# Design review: a nanobody against a DUF86 protein

The target is a bacterial DUF86 domain-containing protein.

Target sequence: MPKADEVRLRHMLDAGREALGYVQGRSRADLESDTMLARAVVRCLEIIGEAAARTSEATRSRYNQVPWAEMVGMRNSLIHAYFDIDLDTVWATLMDDLPPLIAKVEAILAAAHASGS

Starting nanobody, numbered sequentially along the chain: EVQLVESGGGLVQAGGSLRLFCAASGFISPTDWMAWLRQAPGKRREWVALINGDGRTYYADSVKDRFTISRDNAKNTVSLQMNSLKPEDTAIYFCARIDSYGNELWGQGTQVTVSS

Predicted starting complex, target first:
């Protein structure tokens, strides 16, 4: 795996962990009532989607069980939805999609580091 | 080559508890994640709990604070303690492994039925 793509996977992992940390002990209603929380989480999701978009086709093909297209589509939606972000979709992404993504990315990075490649 | 076998399912009254077990018959890397997923009739399969080799965990919102995933690396086992069970928890529960390619290997599943 190219070094630049390894860095992109690390950015995805770090941003995902950060987003889940922010919502620990929180609810969907908190995204609506706490604007700072909502903005912080959305920024983390944008970082994930941007890192996915910049990851090479070779890396995406090798790890095709990672939902690359979905993450890129999410980032594009968030960028264009400036003041009209769908907080239900954001919450569902955090609760349903983000933890398995983190698990996959962490396993990929740990194995790549252990093999020295 | 690696097989996952779930056990411990059954019928239980609402508010009750069950403990599920998963045994692996082959090598599970310390970098792999282990998971429990479930599938209710007519619904798609959903993840329930995740655990890595270091003991870091994630839980689905619907089961948080009621279910606890545990992993014993020496015995190649994973368990799921399910407390305060609800009829909505009725499903086939699957043990799974997520490998270094992001691939999921699944067991055969064990039925959990929660009656009111």
């Amino acid at each position: 795996m190219p070094k630049a793509d390894e860095v992109r996977l690390r950015h995805m992992l770090d941003a995902g962990r950060e987003a889940l940390g922010y919502v620990q002990g929180r609810s969907r209603a908190d995204l609506e009532s706490d604007t700072m929380l909502a903005r912080a989480v959305v920024r983390c999701l944008e970082i994930i989607g941007e890192a996915a978009a910049r990851t090479s086709e070779a890396t995406r093909s090798r790890y095709n069980q990672v939902p690359w297209a979905e993450m890129v589509g999410m980032r594009n939606s968030l960028i264009h939805a400036y003041f009209d972000i769908d907080l239900d979709t954001v919450w569902a992404t955090l609760m349903d999609d983000l933890p398995p993504l983190i698990a996959k990315v962490e396993a990929i990075l740990a194995a790549a580091h252990a093999s020295g490649s | 080559e690696v097989q996952l076998v779930e056990s411990g399912g059954g019928l239980v009254q609402a508010g009750g508890s069950l403990r599920l077990f998963c045994a692996a018959s082959g090598f599970i890397s310390p970098t792999d994640w282990m998971a429990w997923l479930r599938q209710a009739p007519g619904k798609r399969r959903e993840w329930v709990a995740l655990i890595n080799g270091d003991g870091r965990t994630y839980y689905a919102d619907s089961v948080k604070d009621r279910f606890t995933i545990s992993r014993d690396n020496a015995k190649n086992t994973v368990s799921l303690q399910m407390n305060s069970l609800k009829p909505e928890d009725t499903a086939i529960y699957f043990c799974a492994r997520i490998d270094s390619y992001g691939n999921e290997l699944w067991g055969q599943g064990t039925q959990v039925t929660v009656s009111s």

Every structure and outcome here is computed from modelled complexes and their interface scores, not measured.

## 1. D99G/G102A/E104G

In the binder's CDR3, Asp99 grazes target Ala107, Gly102 lies near target Gln65, Lys104 and Ile108, and Glu104 forms a salt bridge with target Lys104. Predicted binding is far weaker than for the starting design, which remains the incumbent. No reliable pose emerges. The lost charge pair or a more flexible loop could be responsible, but the substitutions cannot be separated.

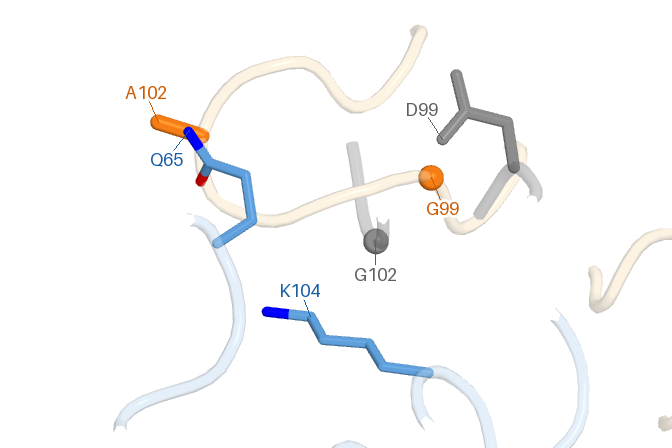
D99G/G102A laid onto the incumbent's pose near target Gln65 and Lys104, with old side chains gray, new ones orange and target residues blue. Each close-up shows one of several predicted models, with close polar atoms joined by dashes; a bond that most other predictions lack is treated as absent in the text.

## 2. S100A

CDR3 Ser100 lightly touches target Tyr63, Ala107, Ile108 and Ala111. With alanine, predicted affinity decreases sharply, and the nanobody cannot be placed with confidence. The hydroxyl may support the loop's shape, though such faint contacts do not explain the loss.

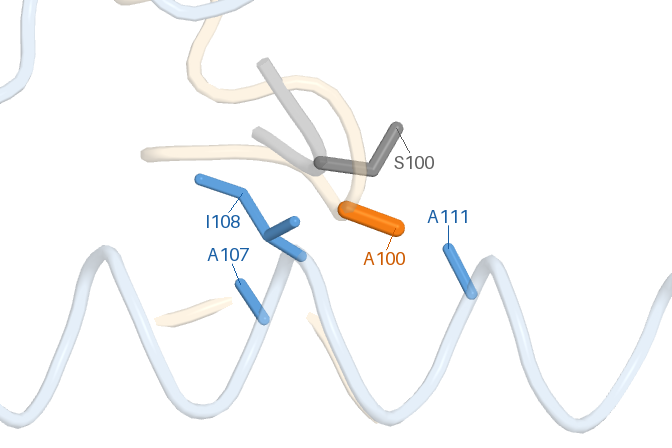
S100A laid onto the incumbent's pose, with target Ala107, Ile108 and Ala111.

## 3. T31L/L50Y/N52H

CDR1 Thr31 rests against target Ala110. In CDR2, Leu50 covers target Pro99 and Pro100, and Asn52 hydrogen-bonds to target Glu106. The variant comes out far behind in the prediction, without a dependable pose. All three side chains grow, so crowding against the target helix is plausible.

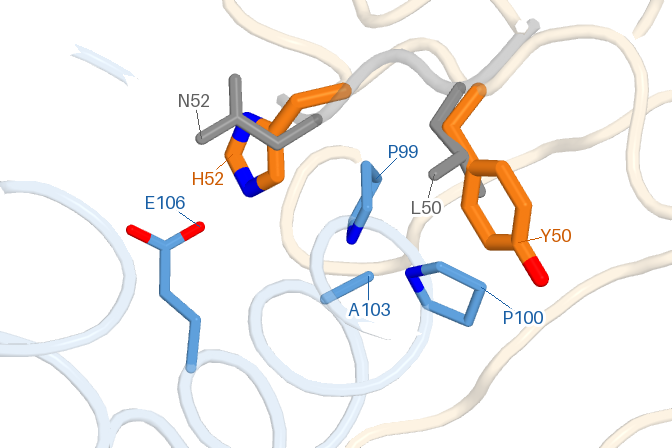
L50Y/N52H beside target Pro99, Pro100, Ala103 and Glu106.

## 4. W33H

CDR1 Trp33 lies against target Ala103 and Glu106, hydrogen-bonding to the glutamate and to the alanine's backbone. Histidine is predicted to diminish binding greatly, and the placement becomes uncertain. Its smaller ring can donate a hydrogen bond but probably lacks the indole's reach and packing surface.

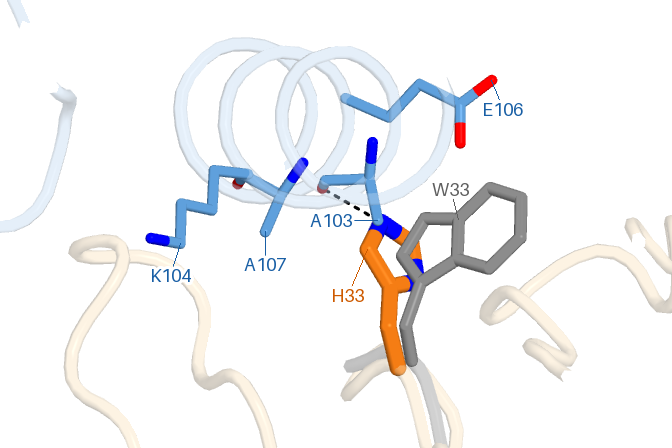
W33H with target Ala103, Lys104, Glu106 and Ala107.

## 5. L50I

CDR2 Leu50, which sits on target Pro99 and Pro100, becomes its isomer. The variant is markedly inferior by the score and has no credible pose. Isoleucine is similarly hydrophobic but branches nearer the backbone, which suggests that shape matters here.

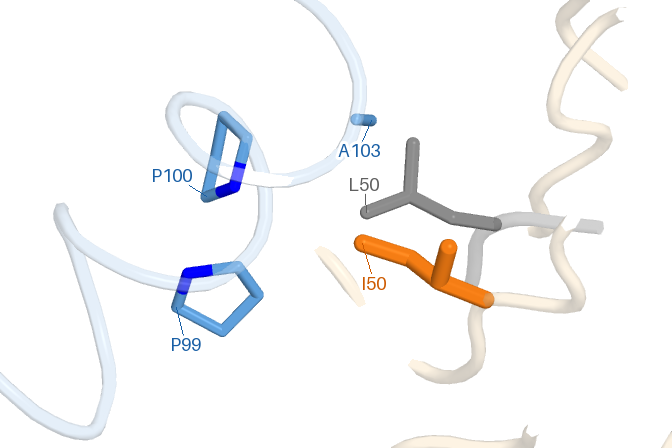
L50I near target Pro99, Pro100 and Ala103.

## 6. S100A/G102A/N103A

These CDR3 residues make only light contacts: Ser100 with target Tyr63, Ala107, Ile108 and Ala111, Gly102 with target Gln65, Lys104 and Ile108, and Asn103 with target Gln65. Predicted binding is stronger, and this variant becomes the incumbent.

Binder Ala100 makes a backbone hydrogen bond to target Gln65 and packs against target Ala107. Binder Ala102 grazes target Asn64 and Gln65, while binder Ala103 has no steady partner. Binder Ile98 gains contact with target Ala103, but the binder loses its Thr31 packing, Asn52 hydrogen bond and Glu104 salt bridge. Since S100A alone is unfavorable, the benefit probably involves the other substitutions, perhaps through loop shape.

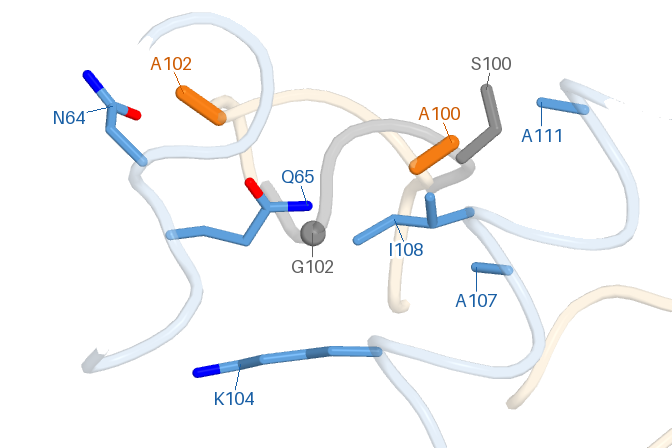
S100A/G102A with target Asn64, Gln65, Lys104, Ala107, Ile108 and Ala111.

## 7. D99S

In the new incumbent, CDR3 Asp99 makes a backbone hydrogen bond to target Gln65. Predicted affinity decreases steeply with serine, which only brushes target Gln65 and Lys104 in a shifted pose. Binder Arg44 and Glu104 gain salt bridges to target Asp96 and Lys104, respectively. However, binder Trp33 loses its hydrogen bond to target Glu106, and Leu50 and Tyr58 each lose contact with a target proline. The new charge pairs apparently cannot make up for this disruption.

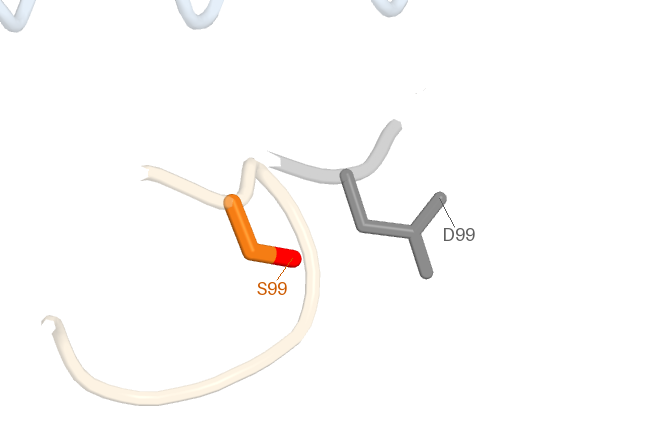
D99S, with no target residue close enough to be drawn.

## 8. N52D/A100S/A102G

CDR2 Asn52 grazes target Glu106. In CDR3, Ala100 engages target Gln65 and Ala107, and Ala102 skims target Asn64 and Gln65. The combination is predicted to diminish binding severely, leaving no trustworthy pose. Aspartate may repel target Glu106, and glycine may loosen the loop, but neither effect is isolated.

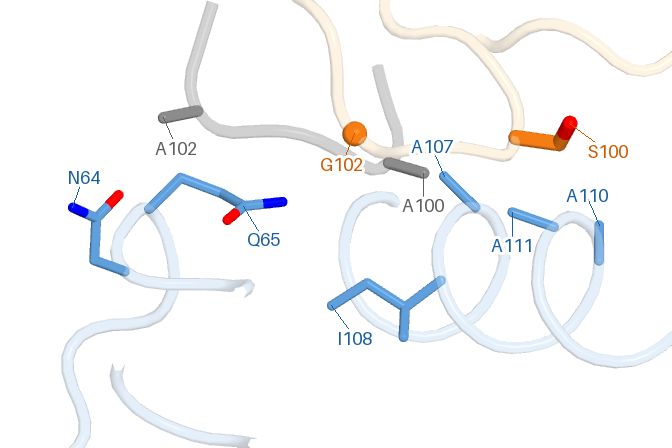
A100S/A102G laid onto the incumbent's pose, near target Asn64, Gln65, Ala107 and Ile108.

## 9. I98N

CDR3 Ile98 presses against target Ala103 and Lys104. Asparagine comes out far behind in the prediction, with no reliable placement. A polar amide is probably a poor partner for an alanine methyl group and the hydrocarbon stem of lysine.

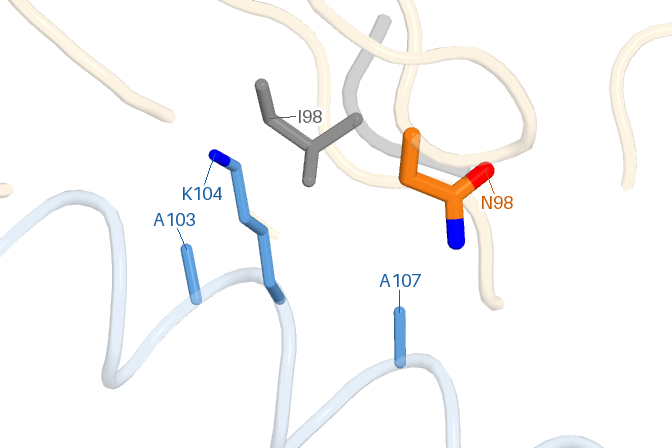
I98N facing target Ala103, Lys104 and Ala107.

## 10. D99F/A100I/Y101R

CDR3 Asp99 and Ala100 both make backbone hydrogen bonds to target Gln65. Ala100 also touches target Ala107, and neighboring Tyr101 leans on target Tyr63. Predicted binding is much weaker, and the pose is unresolved. Added bulk and a swing toward positive charge may together disrupt the loop's fit.

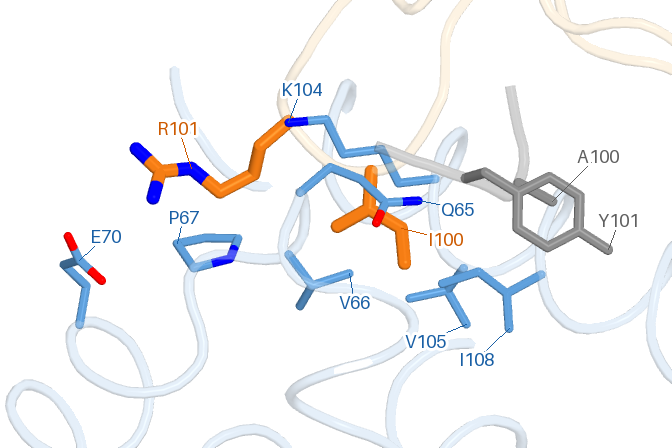
A100I/Y101R laid onto the incumbent's pose, near target Gln65, Val66, Lys104 and Ile108.

## 11. A100S

CDR3 Ala100, which contacts target Gln65 and Ala107, returns to serine. The variant is superior by the score and becomes the incumbent, carrying G102A/N103A forward.

Ser100 again only brushes target Tyr63, Ala107, Ile108 and Ala111. Binder Thr31 regains target Ala110, and binder Ala102 settles against target Lys104. Binder Trp33 trades its hydrogen bond to target Glu106 for one to the backbone of target Ala103, a residue that binder Ile98 no longer packs against. Serine thus seems to help indirectly, by changing how the loops sit.

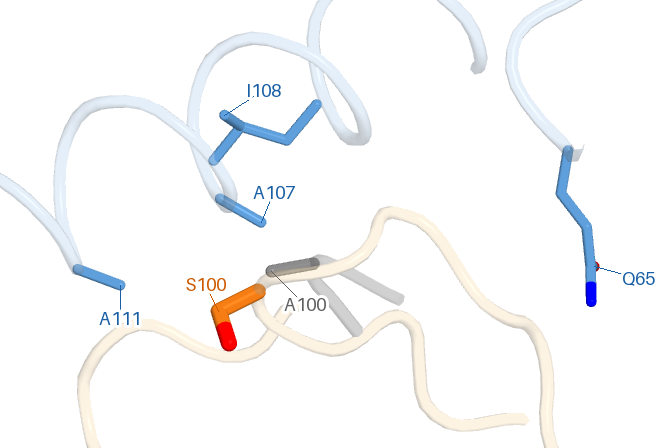
A100S with target Gln65, Ala107, Ile108 and Ala111.

## 12. L50I

CDR2 Leu50 still covers target Pro99 and Pro100 in this incumbent. Predicted affinity decreases greatly with isoleucine. Ile50 keeps both prolines and adds target Ala103, but binder Thr31 loses target Ala110. As in variant 5, the different branching may impair the overall fit, even though the local contacts look intact.

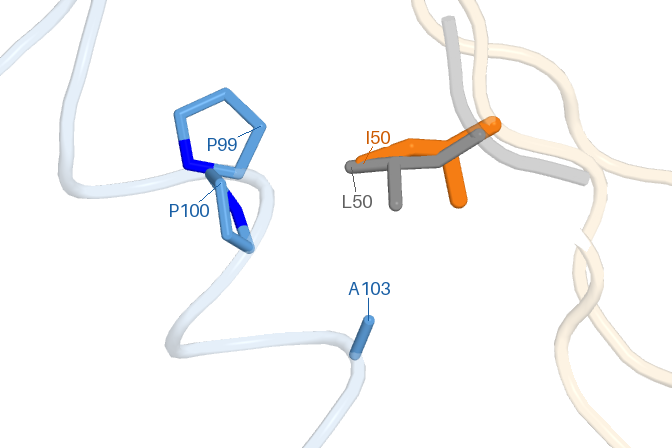
L50I alongside target Pro99, Pro100 and Ala103.

## 13. S100I

CDR3 Ser100 skims a largely nonpolar patch of target Tyr63, Ala107, Ile108 and Ala111. Isoleucine is far inferior by the score and yields no convincing pose. Together with the alanine variants, this suggests a preference for a small polar residue despite the hydrophobic surroundings.

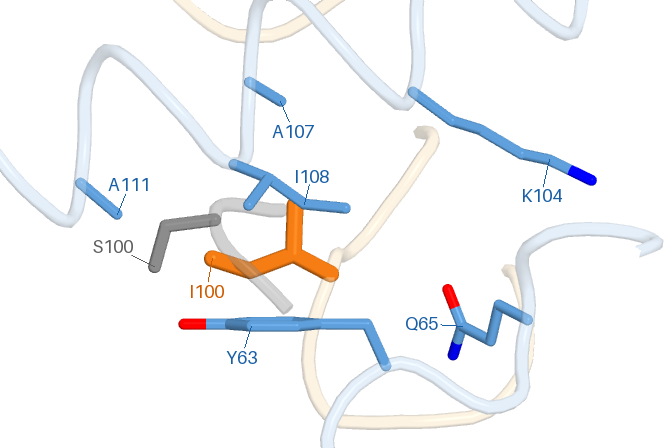
S100I among target Tyr63, Gln65, Lys104, Ala107, Ile108 and Ala111.

## 14. N52D/A102G/A103N

CDR2 Asn52 lies near target Glu106. In CDR3, Ala102 packs against target Lys104 and Ile108, and Ala103 grazes target Gln65. Predicted binding is far weaker, with no dependable pose. This sequence is simply the starting design plus N52D, so the loss of a pose points to the aspartate, plausibly through repulsion from target Glu106.

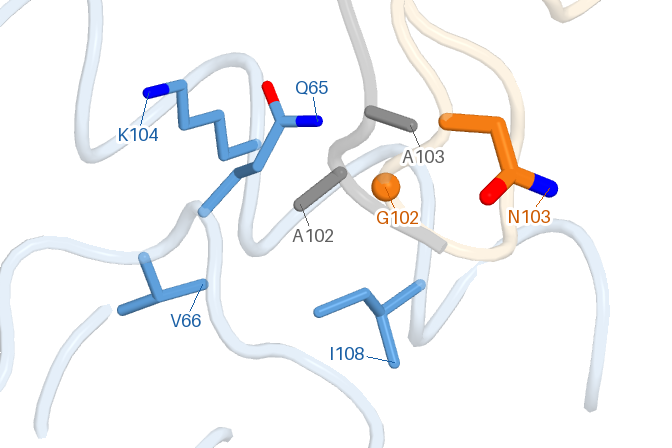
A102G/A103N laid onto the incumbent's pose, with target Gln65, Val66, Lys104 and Ile108.

## 15. Y58K/I98A/D99V

CDR2 Tyr58 covers target Leu20, Pro99 and Ile102. In CDR3, Ile98 rests on target Lys104, and Asp99 brushes target Ala107. The variant falls far behind in the prediction and cannot be placed reliably. Losing nonpolar packing in two loops is a likely cause, though no single substitution can be blamed.

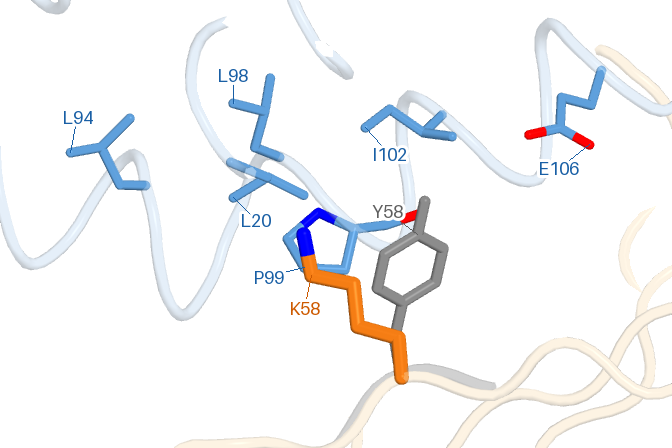
Y58K laid onto the incumbent's pose, near target Leu20, Pro99, Ile102 and Glu106.

## 16. A102G

This substitution removes the methyl group of CDR3 Ala102, which sits against target Lys104 and Ile108. It is predicted to diminish binding greatly. Gly102 only grazes those residues and target Gln65. Binder Tyr101 loses target Arg62, and binder Glu104 loses its backbone hydrogen bond to target Gln65. Alanine probably both supplies packing and restrains the loop.

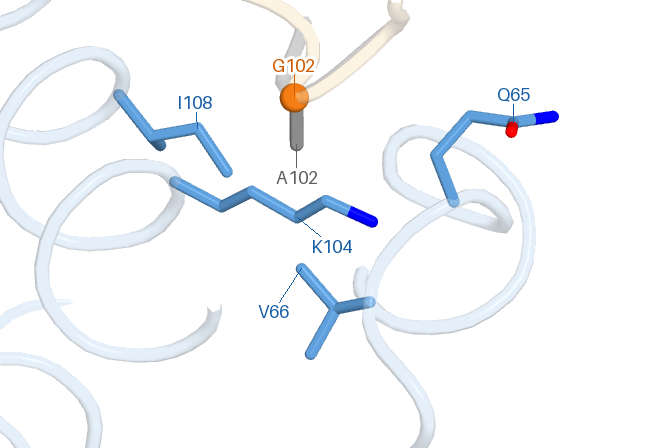
A102G with target Gln65, Val66, Lys104 and Ile108.

## What the target wants

The best design is variant 11, which differs from the start by G102A/N103A. Its predicted binding is far stronger than the starting design's, and its modelled interface is moderately confident.

Final sequence: EVQLVESGGGLVQAGGSLRLFCAASGFISPTDWMAWLRQAPGKRREWVALINGDGRTYYADSVKDRFTISRDNAKNTVSLQMNSLKPEDTAIYFCARIDSYAAELWGQGTQVTVSS

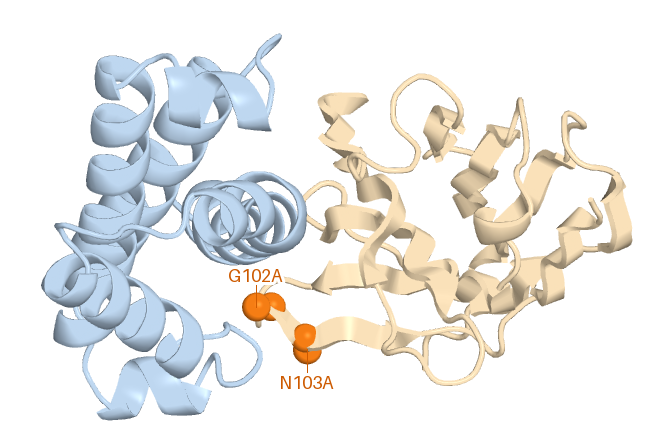
The final complex, with the target pale blue, the binder pale orange and the G102A/N103A side chains as orange spheres.

The predictions favor close nonpolar packing along the target helix from Pro99 to Ala110. On the binder, that means tryptophan at 33 against target Ala103 and Glu106, leucine at 50 over the prolines, and a hydrophobic residue such as isoleucine at 98 against target Lys104. Binder Thr31, Trp47, Tyr58, Asp61 and Tyr101 extend the contact, while Arg56 and Glu104 form salt bridges with target Glu106 and Lys104. None of these supporting residues is tested alone, and Arg56 also lies near the like charge of target Arg17.

In CDR3, the predictions favor Asp99, a small polar Ser100, and Ala102 against target Lys104 and Ile108. The separate value of binder Ala103 is unresolved. They disfavor a smaller ring at binder position 33, isoleucine at 50, a polar amide at 98, bulk at 100, glycine at 102 and, probably, negative charge at 52.